Changing a minibinder against a Labilithrix luteola hydrolase

The starting design was an 82-residue minibinder that lay with its third helix across a largely nonpolar patch of a metal-dependent hydrolase from Labilithrix luteola. All structures and binding outcomes described here came from computation, and none was measured.

Target sequence: MVDLTHTLSPEFPFLPVEGKTFPFRSSPIATIKGDGVYANRWELTEHVGTHLDAPCHFAEGAMAIEAIPLETLFVPLAVVSIAERVATNPDTTLGAGDLMRWEKDHGEIPARAAVFLHTGWDVRTKEPGAFVNMDGAKTMRFPGFSDKAIEFLLGRRSISGIGIDTLSIDPGRDKEYAVHKELFRAGKWAVECVANLSRVPATGAFVFVAPVKVAGASGAPARIVAVW

Starting binder sequence: SKEERAERARRIYRRSGPKNTVAELQPAVAELKALYAEDPNSLDIQLALGVILLYRNVARERLAREIAEGRAEPRPDDFRDR

The predicted pose of the binder on its target:
């Protein structure tokens, strides 16, 4: 069993959107010494830390987080790795060819499965700026899914959702959010900032994705666990 | 048949729990993996296997504590995933 969840803290990297996103914040509202109970107030955007994105994040009127069917959140897990390619090219993407090769080695991705992309990026959360990996032109440089990979998963398979160990299912340099748009129009969920995928076998695992159930939310922090 | 496999998976699930030992759960895991290999798209088989794997992890954590405390000895297959 492996915890696929990063510890959320004020230092945890977040997707920079000027005037909109901000780091996780926590402040005390009570202490055991002063009040007999310990409690904090949290302030966060919906899409921070290891988190789930609901379809309404990019598709108007689509499913919000509290409406995601529970049977899509406890599912078979396929872990597909491109970490070797990422080591020499951070802009690389998962292609349909990578998925076809994976299936030759491990069998067809089963119905209701989640497909998690292992890039090795999760180790970068501990060094300032390394996870976002912004260049001098304010372009983020990290891997993601390609359009063709999503077309394959939606058109040829029957998945519940996808996941990635970077900030986004789209490559960092994609300003059009093509993968987000296509996936969420199809009613599938996504998880981002996944941890420890190198410790999960390619096939034979199951994943439990447990987001905070917030009415009308387009995303929430999630505890994610793989078992095999 | 598909229905027979699904019913077998449900039967294994109903008689298993988090209090079972690793030794009791390993045959259940093996049978569910065989059913899963025959019908990987079955909801009943997927759910049963996922839950029984979770029970085995709980049992393994309990066994590991007992071994560390000198109250049990590991068996060859206790921590094998096959």
């Amino acid at each position: 069993m492996v915890d696929l969840t990063h510890t959320l803290s004020p230092e945890f990297p977040f997707l920079p959107v000027e005037g909109k996103t901000f780091p996780f914040r926590s402040s005390p509202i009570a202490t055991i010494k002063g009040d007999g109970v310990y409690a904090n107030r949290w302030e966060l955007t919906e899409h921070v830390g290891t988190h789930l994105d609901a379809p309404c994040h990019f598709a108007e009127g689509a499913m919000a987080i509290e409406a995601i069917p529970l049977e899509t959140l406890f599912v078979p897990l396929a872990v597909v790795s491109i970490a070797e390619r990422v080591a020499t090219n951070p802009d690389t993407t998962l292609g349909a060819g990578d998925l076809m090769r994976w299936e030759k080695d491990h069998g067809e991705i089963p119905a209701r499965a989640a497909v998690f992309l292992h890039t090795g990026w999760d180790v970068r959360t501990k060094e300032p700026g390394a996870f976002v990996n912004m260049d001098g032109a304010k372009t983020m440089r990290f891997p993601g899914f390609s359009d063709k990979a999503i077309e394959f998963l939606l058109g040829r398979r029957s998945i519940s959702g996808i996941g990635i160990d970077t900030l986004s299912i789209d490559p960092g340099r994609d300003k059009e959010y093509a993968v987000h748009k296509e996936l969420f129009r199809a009613g599938k969920w996504a998880v981002e900032c996944v941890a420890n995928l190198s410790r999960v076998p390619a096939t034979g695992a199951f994943v439990f994705v447990a987001p905070v159930k917030v009415a009308g939310a387009s995303g929430a922090p999630a505890r994610i666990v793989a078992v095999w | 048949s598909k229905e027979e496999r699904a019913e077998r998976a449900r039967r294994i699930y109903r008689r298993s729990g988090p209090k079972n030992t690793v030794a009791e759960l390993q045959p259940a895991v093996a049978e569910l993996k065989a059913l899963y290999a025959e019908d990987p798209n079955s909801l009943d088989i997927q759910l049963a296997l996922g839950v029984i794997l979770l029970y085995r992890n709980v049992a393994r954590e309990r066994l590991a504590r007992e071994i560390a405390e000198g109250r049990a000895e590991p068996r060859p297959d206790d921590f094998r995933d096959r």

Along that helix, the binder's Leu49 rested on target Phe206, Val51 on Phe74, and Leu53 on Phe206, Val227 and Trp228. Toward one end, binder Asn41, in the preceding loop, and Gln46 both hydrogen-bonded to the backbone of target Ala111. Gln46 also bonded to Arg112, against which binder Leu43 lay. Toward the other end, binder Arg56 and Asp81 bonded to target Trp228, and Asn57 to Met1. Each round altered the current lead, the best design up to then, and was judged against it.

Round 1 tried Q46S+V51K+L54F, and computed binding went down sharply. No reliable pose emerged, so only the old contacts offered clues. Binder Gln46 had packed on target Pro76 and Phe206 while bonding to Ala111 and Arg112, a reach that serine probably could not match. Lysine put a charge where Val51 had met the target's Phe74 ring, while Leu54 had only grazed Met1 and Val227. The three effects could not be separated.

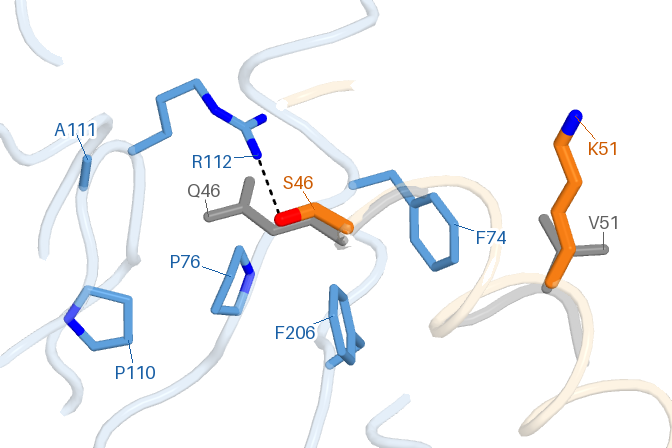
Q46S and V51K near target Phe74, Pro76, Ala111, Arg112 and Phe206, with old side chains gray, new ones orange and target residues blue. Dashes in these pictures mark polar contacts in a single prediction; the text follows the consensus of the predictions, so the two can differ.

With L43F+Q46F+G50Y in round 2, computed binding fell a long way, and the binder could not be placed with confidence. Phenylalanine at binder position 46 had no polar group for glutamine's hydrogen bonds. Rings also replaced Leu43, beside target Arg112, and Gly50, which had lightly touched Phe74, Phe206 and Val227. Lost bonds, crowding or both may have been responsible.

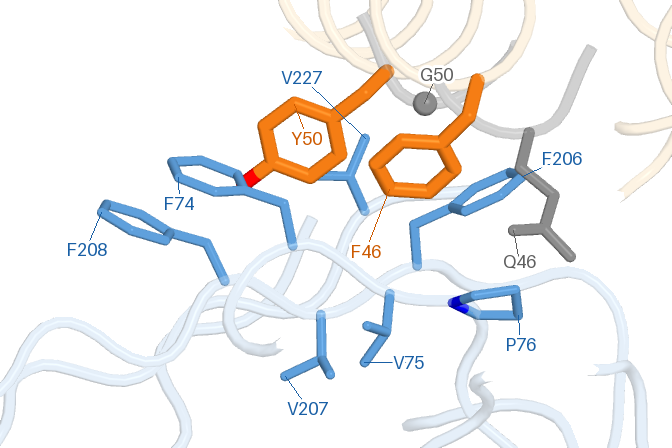
Q46F and G50Y with target Phe74, Pro76, Phe206 and Val227.

Round 3 made Q46M alone, which sent computed binding steeply down and left the pose uncertain. Methionine is about as long and flexible as glutamine and could plausibly have covered target Pro76 and Phe206, but it lacks the amide that bonded to Ala111 and Arg112. This single change suggested that the position needed hydrogen bonding as well as reach.

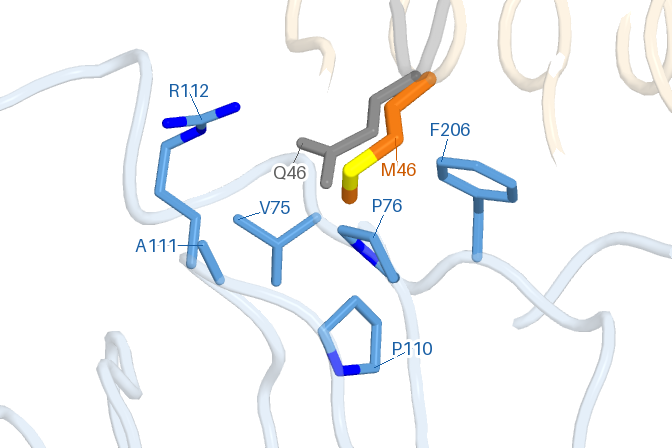
Q46M, laid onto the earlier design's pose, with target Pro76, Ala111, Arg112 and Phe206.

N41M+G50F+L53I followed in round 4, and computed binding dropped heavily, with no dependable complex. Methionine removed the amide that binder Asn41 had offered to target Ala111, and phenylalanine added a rigid ring at position 50. Isoleucine branches closer to the backbone than leucine, so it may have fitted Phe206, Val227 and Trp228 less well than Leu53 had. Any of these could have contributed.

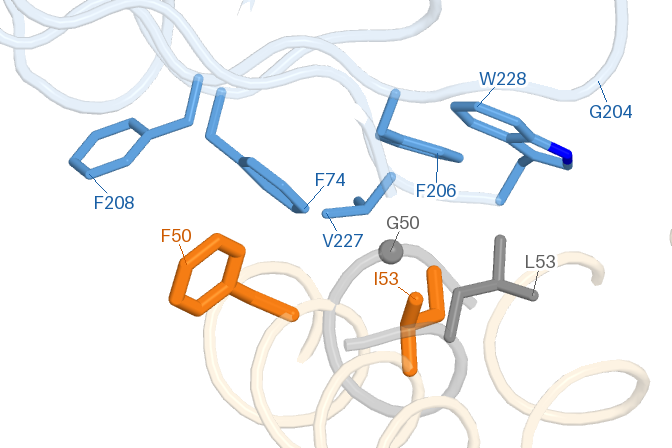
L53I and G50F with target Phe74, Phe206, Val227 and Trp228.

In round 5, N41Y+L54M+D81M lowered computed binding greatly. No trustworthy pose was found. The variant replaced polar groups in two separate binder loops: Asn41, which had bonded to target Ala111, and Asp81, which had bonded to Trp228. Methionine for the lightly engaged Leu54 was chemically milder, though its share was unknown.

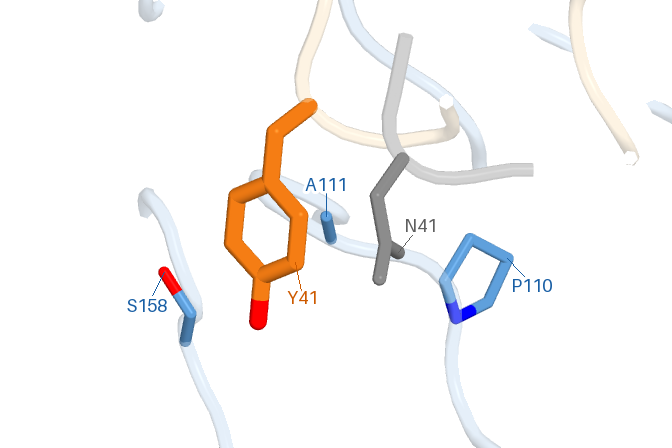
N41Y with target Pro110, Ala111 and Ser158.

Round 6 tested N41T by itself, and computed binding went down. The binder's placement was again doubtful. Threonine can form hydrogen bonds, but its hydroxyl sits closer to the main chain than asparagine's amide and may not have reached the backbone of target Ala111. A backbone partner has little freedom to move, so polarity alone was apparently insufficient.

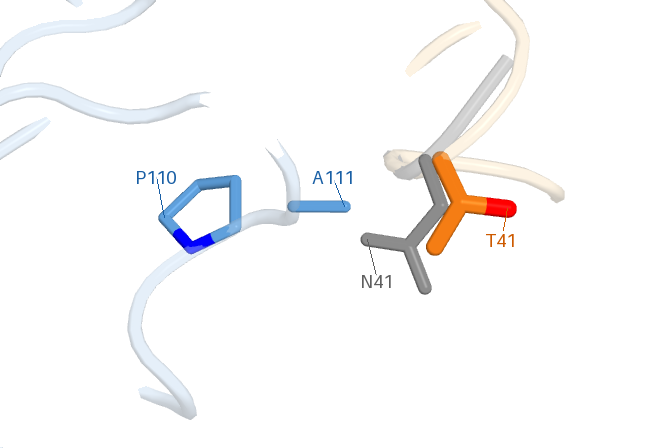
N41T beside target Pro110 and Ala111.

The changes in round 7 were L49F+R56A+N57K, and computed binding suffered a large fall. No pose was convincing. Alanine could not reproduce the bond from binder Arg56 to the backbone of target Trp228, and lysine put a longer, charged chain where Asn57 had bonded to the backbone of Met1. Phenylalanine also enlarged the side chain facing Phe206. The loss could not be traced to any one of them.

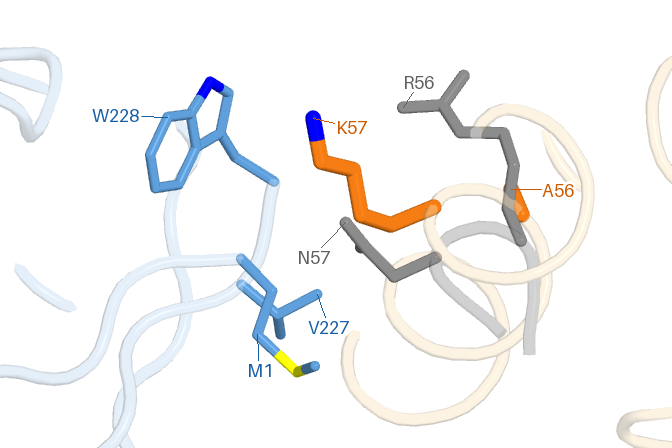
N57K and R56A with target Met1, Val227 and Trp228.

Round 8 took L54F on its own, and computed binding stayed about level. Where binder Leu54 had only brushed target Met1 and Val227, the ring settled against Met1, so an added contact brought no clear benefit. The result also suggested that the damage in round 1 had involved Q46S, V51K or both. The lead kept its leucine.

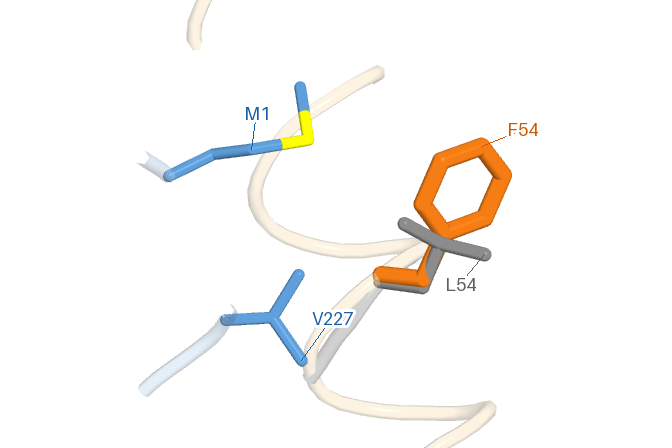
L54F with target Met1 and Val227.

V51S was the change in round 9, and computed binding went up. Binder Val51 had leaned on target Phe74, which the smaller serine scarcely reached. Meanwhile binder Leu54 came to rest on both Phe74 and Val227. Trimming one side chain may have let the helix settle so that a neighbor fitted better. This variant became the current lead.

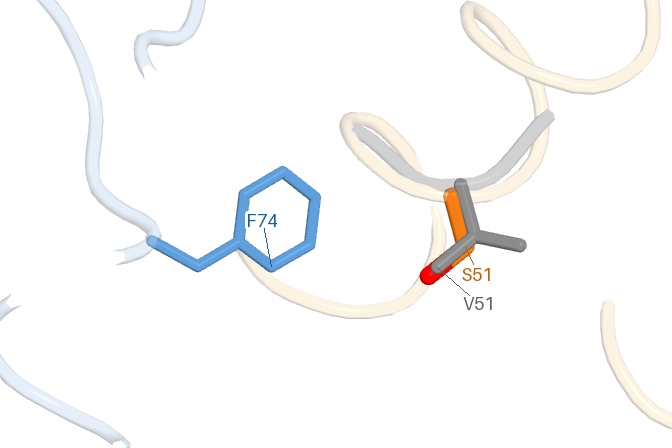
V51S beside target Phe74.

Round 10 introduced Q46E, and computed binding plunged, leaving no credible pose. In the current lead, binder Gln46 lay on target Pro76 and still bonded to Ala111 and Arg112. Glutamate has nearly the same shape and might seem a good partner for arginine, but when charged it cannot donate a hydrogen bond, as a backbone carbonyl would require. Together with Q46M, this pointed to a need for the amide itself.

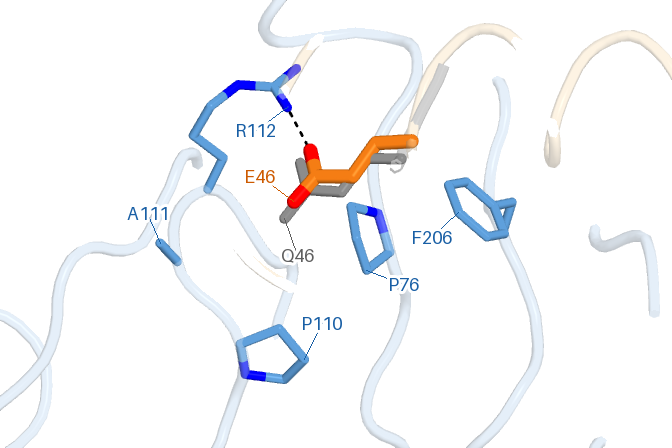
Q46E with target Pro76, Ala111, Arg112 and Phe206.

After G50Q in round 11, computed binding rose. Glycine had made only faint contact, whereas binder Gln50 lay against target Phe74 and Phe206 and hydrogen-bonded to the Phe74 backbone. A slim, flexible chain with a polar tip seemed to suit this space, covering the rings while satisfying the main chain. Elsewhere, binder Pro40 gained contact with target Pro110, and Leu54 lost its packing on Val227. The current lead now carried Ser51 and Gln50.

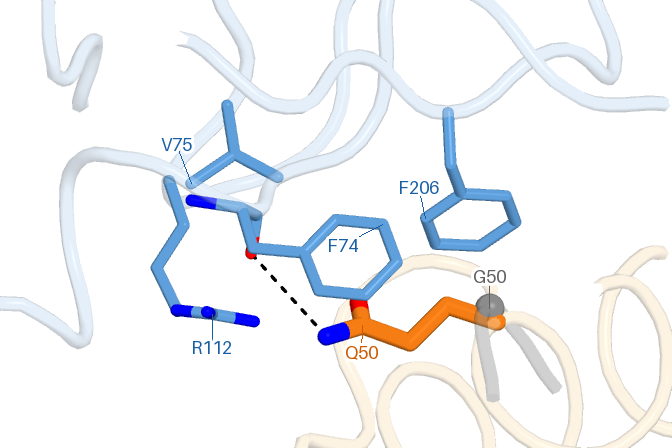
G50Q with target Phe74, Val75, Arg112 and Phe206.

Round 12 combined L43Q+L54E+D81K, and computed binding went far down, with no well-defined complex. Glutamate placed a charge where binder Leu54 had covered target Phe74, probably a poor match for an aromatic face. Lysine reversed the charge of Asp81, which had both bonded to and packed on Trp228, and glutamine made the contact with Arg112 more polar. None was tested separately.

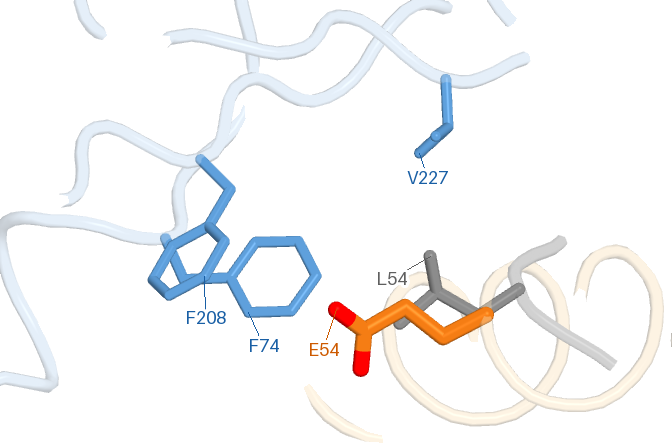
L54E with target Phe74, Phe208 and Val227.

For Y36R+N41A+R56K in round 13, the drop in computed binding was severe. The pose was unresolved. Binder Tyr36, on the second helix, had been packing on target Phe206, and arginine exchanged its ring for a charged chain. Alanine removed the Asn41 amide, a plausible cost given round 6. Lysine kept the charge of Arg56 but perhaps not the geometry of its bond to Trp228.

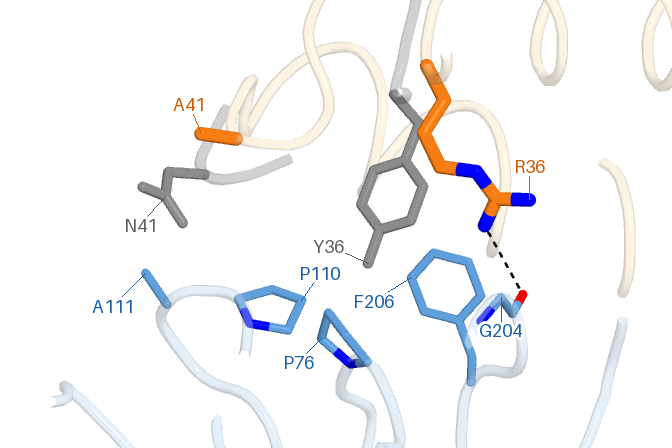
Y36R and N41A with target Pro76, Pro110, Ala111 and Phe206.

L43Y came in round 14 and left computed binding essentially unchanged. The tyrosine lay against target Arg112, as binder Leu43 had. Arginine's long chain and flat end can accommodate either an aliphatic or an aromatic neighbor, which may explain the tolerance. The current lead stayed as it was.

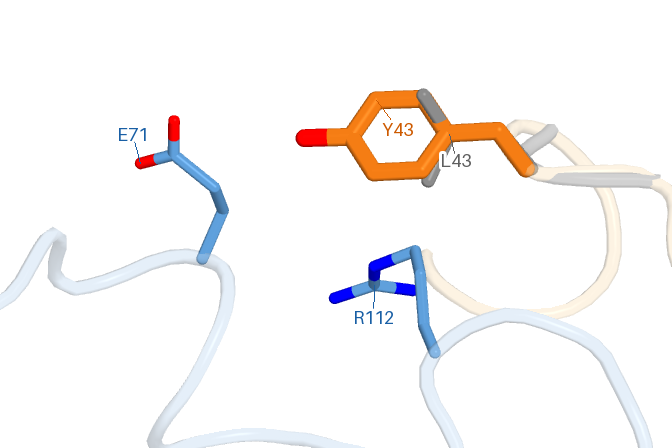
L43Y with target Glu71 and Arg112.

Round 15 brought Y36M+P40W+Q50W, and computed binding declined steeply. No pose could be trusted. The changes replaced the binder's Tyr36 ring on target Phe206, the compact Pro40 on Pro110, and the Gln50 amide bonded to Phe74. Every variant with a ring at position 50 had now fared badly, consistent with limited room, although each had carried other changes too.

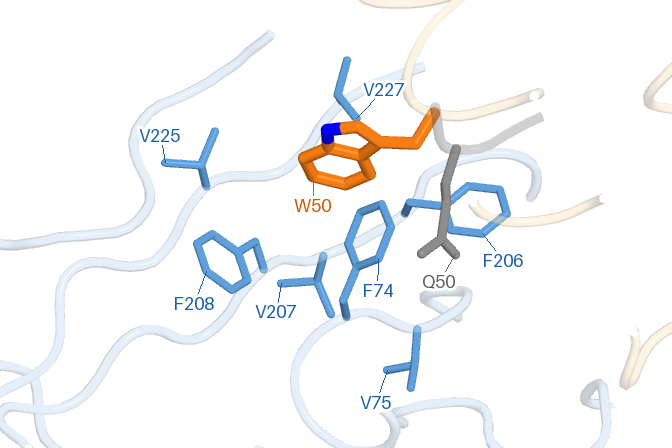
Q50W with target Phe74, Val75, Phe206 and Val227.

In round 16, L49A brought computed binding down. Alanine still touched target Phe206, as binder Leu49 had, so the pairing alone did not explain the loss. A methyl group presumably covered less of the ring than leucine did, or gave the binder's own helices less support.

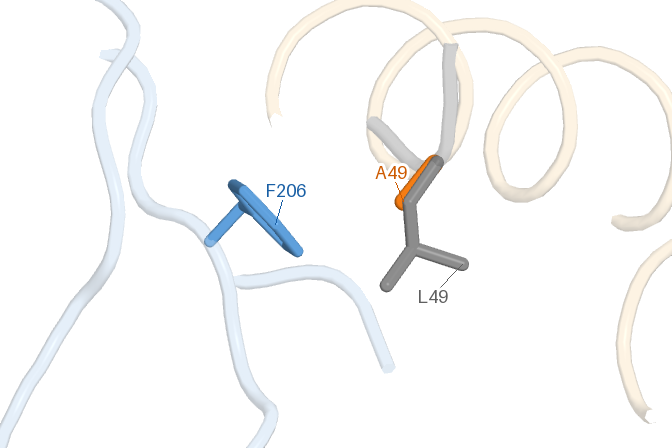
L49A beside target Phe206.

Round 17 applied L43Y+Q50G+D81N, and computed binding went up. Binder Tyr43 now lay against target Glu71 as well as Arg112. Restoring Gly50 gave up the bond to Phe74, and Asn81 stayed against Trp228 without aspartate's hydrogen bond. Elsewhere, the backbone of binder Asn41 gained a bond to Arg112 and Leu54 returned to Val227, while Tyr36 and Pro40 lost their packing on Phe206 and Pro110.

Since L43Y alone had been neutral and glutamine had earlier improved on glycine, the gain may have come from a slight reseating of the binder, from removing the charge at position 81, or from both. No single change could be credited, and all three went into the current lead.

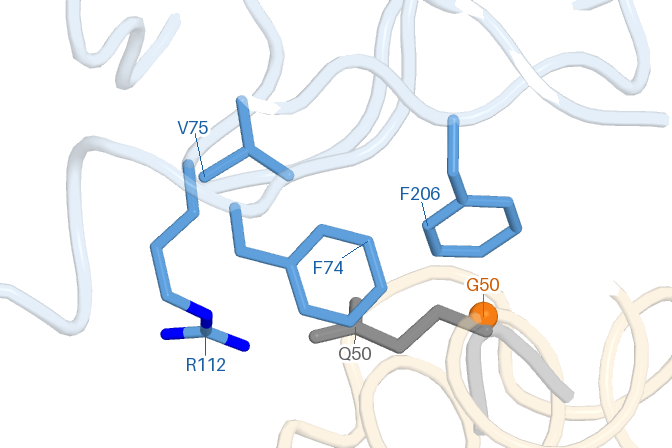
Q50G with target Phe74, Val75, Arg112 and Phe206.

That variant was the best design overall. It differed from the start by L43Y+V51S+D81N, had a confidently modelled interface, and showed far higher computed binding.

Final binder sequence: SKEERAERARRIYRRSGPKNTVAELQPAVAELKALYAEDPNSYDIQLALGSILLYRNVARERLAREIAEGRAEPRPDDFRNR

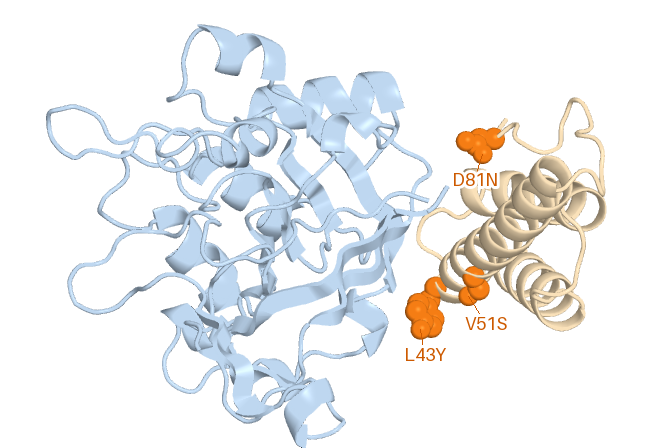
The whole final complex, with the target pale blue, the binder pale orange and the side chains that differ from the start as orange spheres.

For this target, the predictions favored a helix with nonpolar side chains over the aromatic patch and well-placed hydrogen bonds at its borders. Binder Gln46 was the clearest requirement, with its amide bonding to target Ala111 and Arg112, and Asn41 was preferred over threonine beside Ala111. Leucines supplied much of the packing: binder Leu47 on Phe74, Leu49 on Phe206, Leu53 on Phe206, Val227 and Trp228, and Leu54 on Phe74 and Val227. Binder Arg56 kept its bond to the Trp228 backbone, with Asn57 on Met1 and Asn81 on Trp228, though none of these three was tested alone.

The predictions also favored small serine over valine at binder position 51, accepted leucine or tyrosine at 43, and allowed glycine or glutamine at 50 depending on the surrounding changes. They argued against replacing the amides at 41 and 46 or shrinking Leu49. More tentatively, since the evidence came from combined changes, they discouraged rings at position 50 and charges facing target Phe74.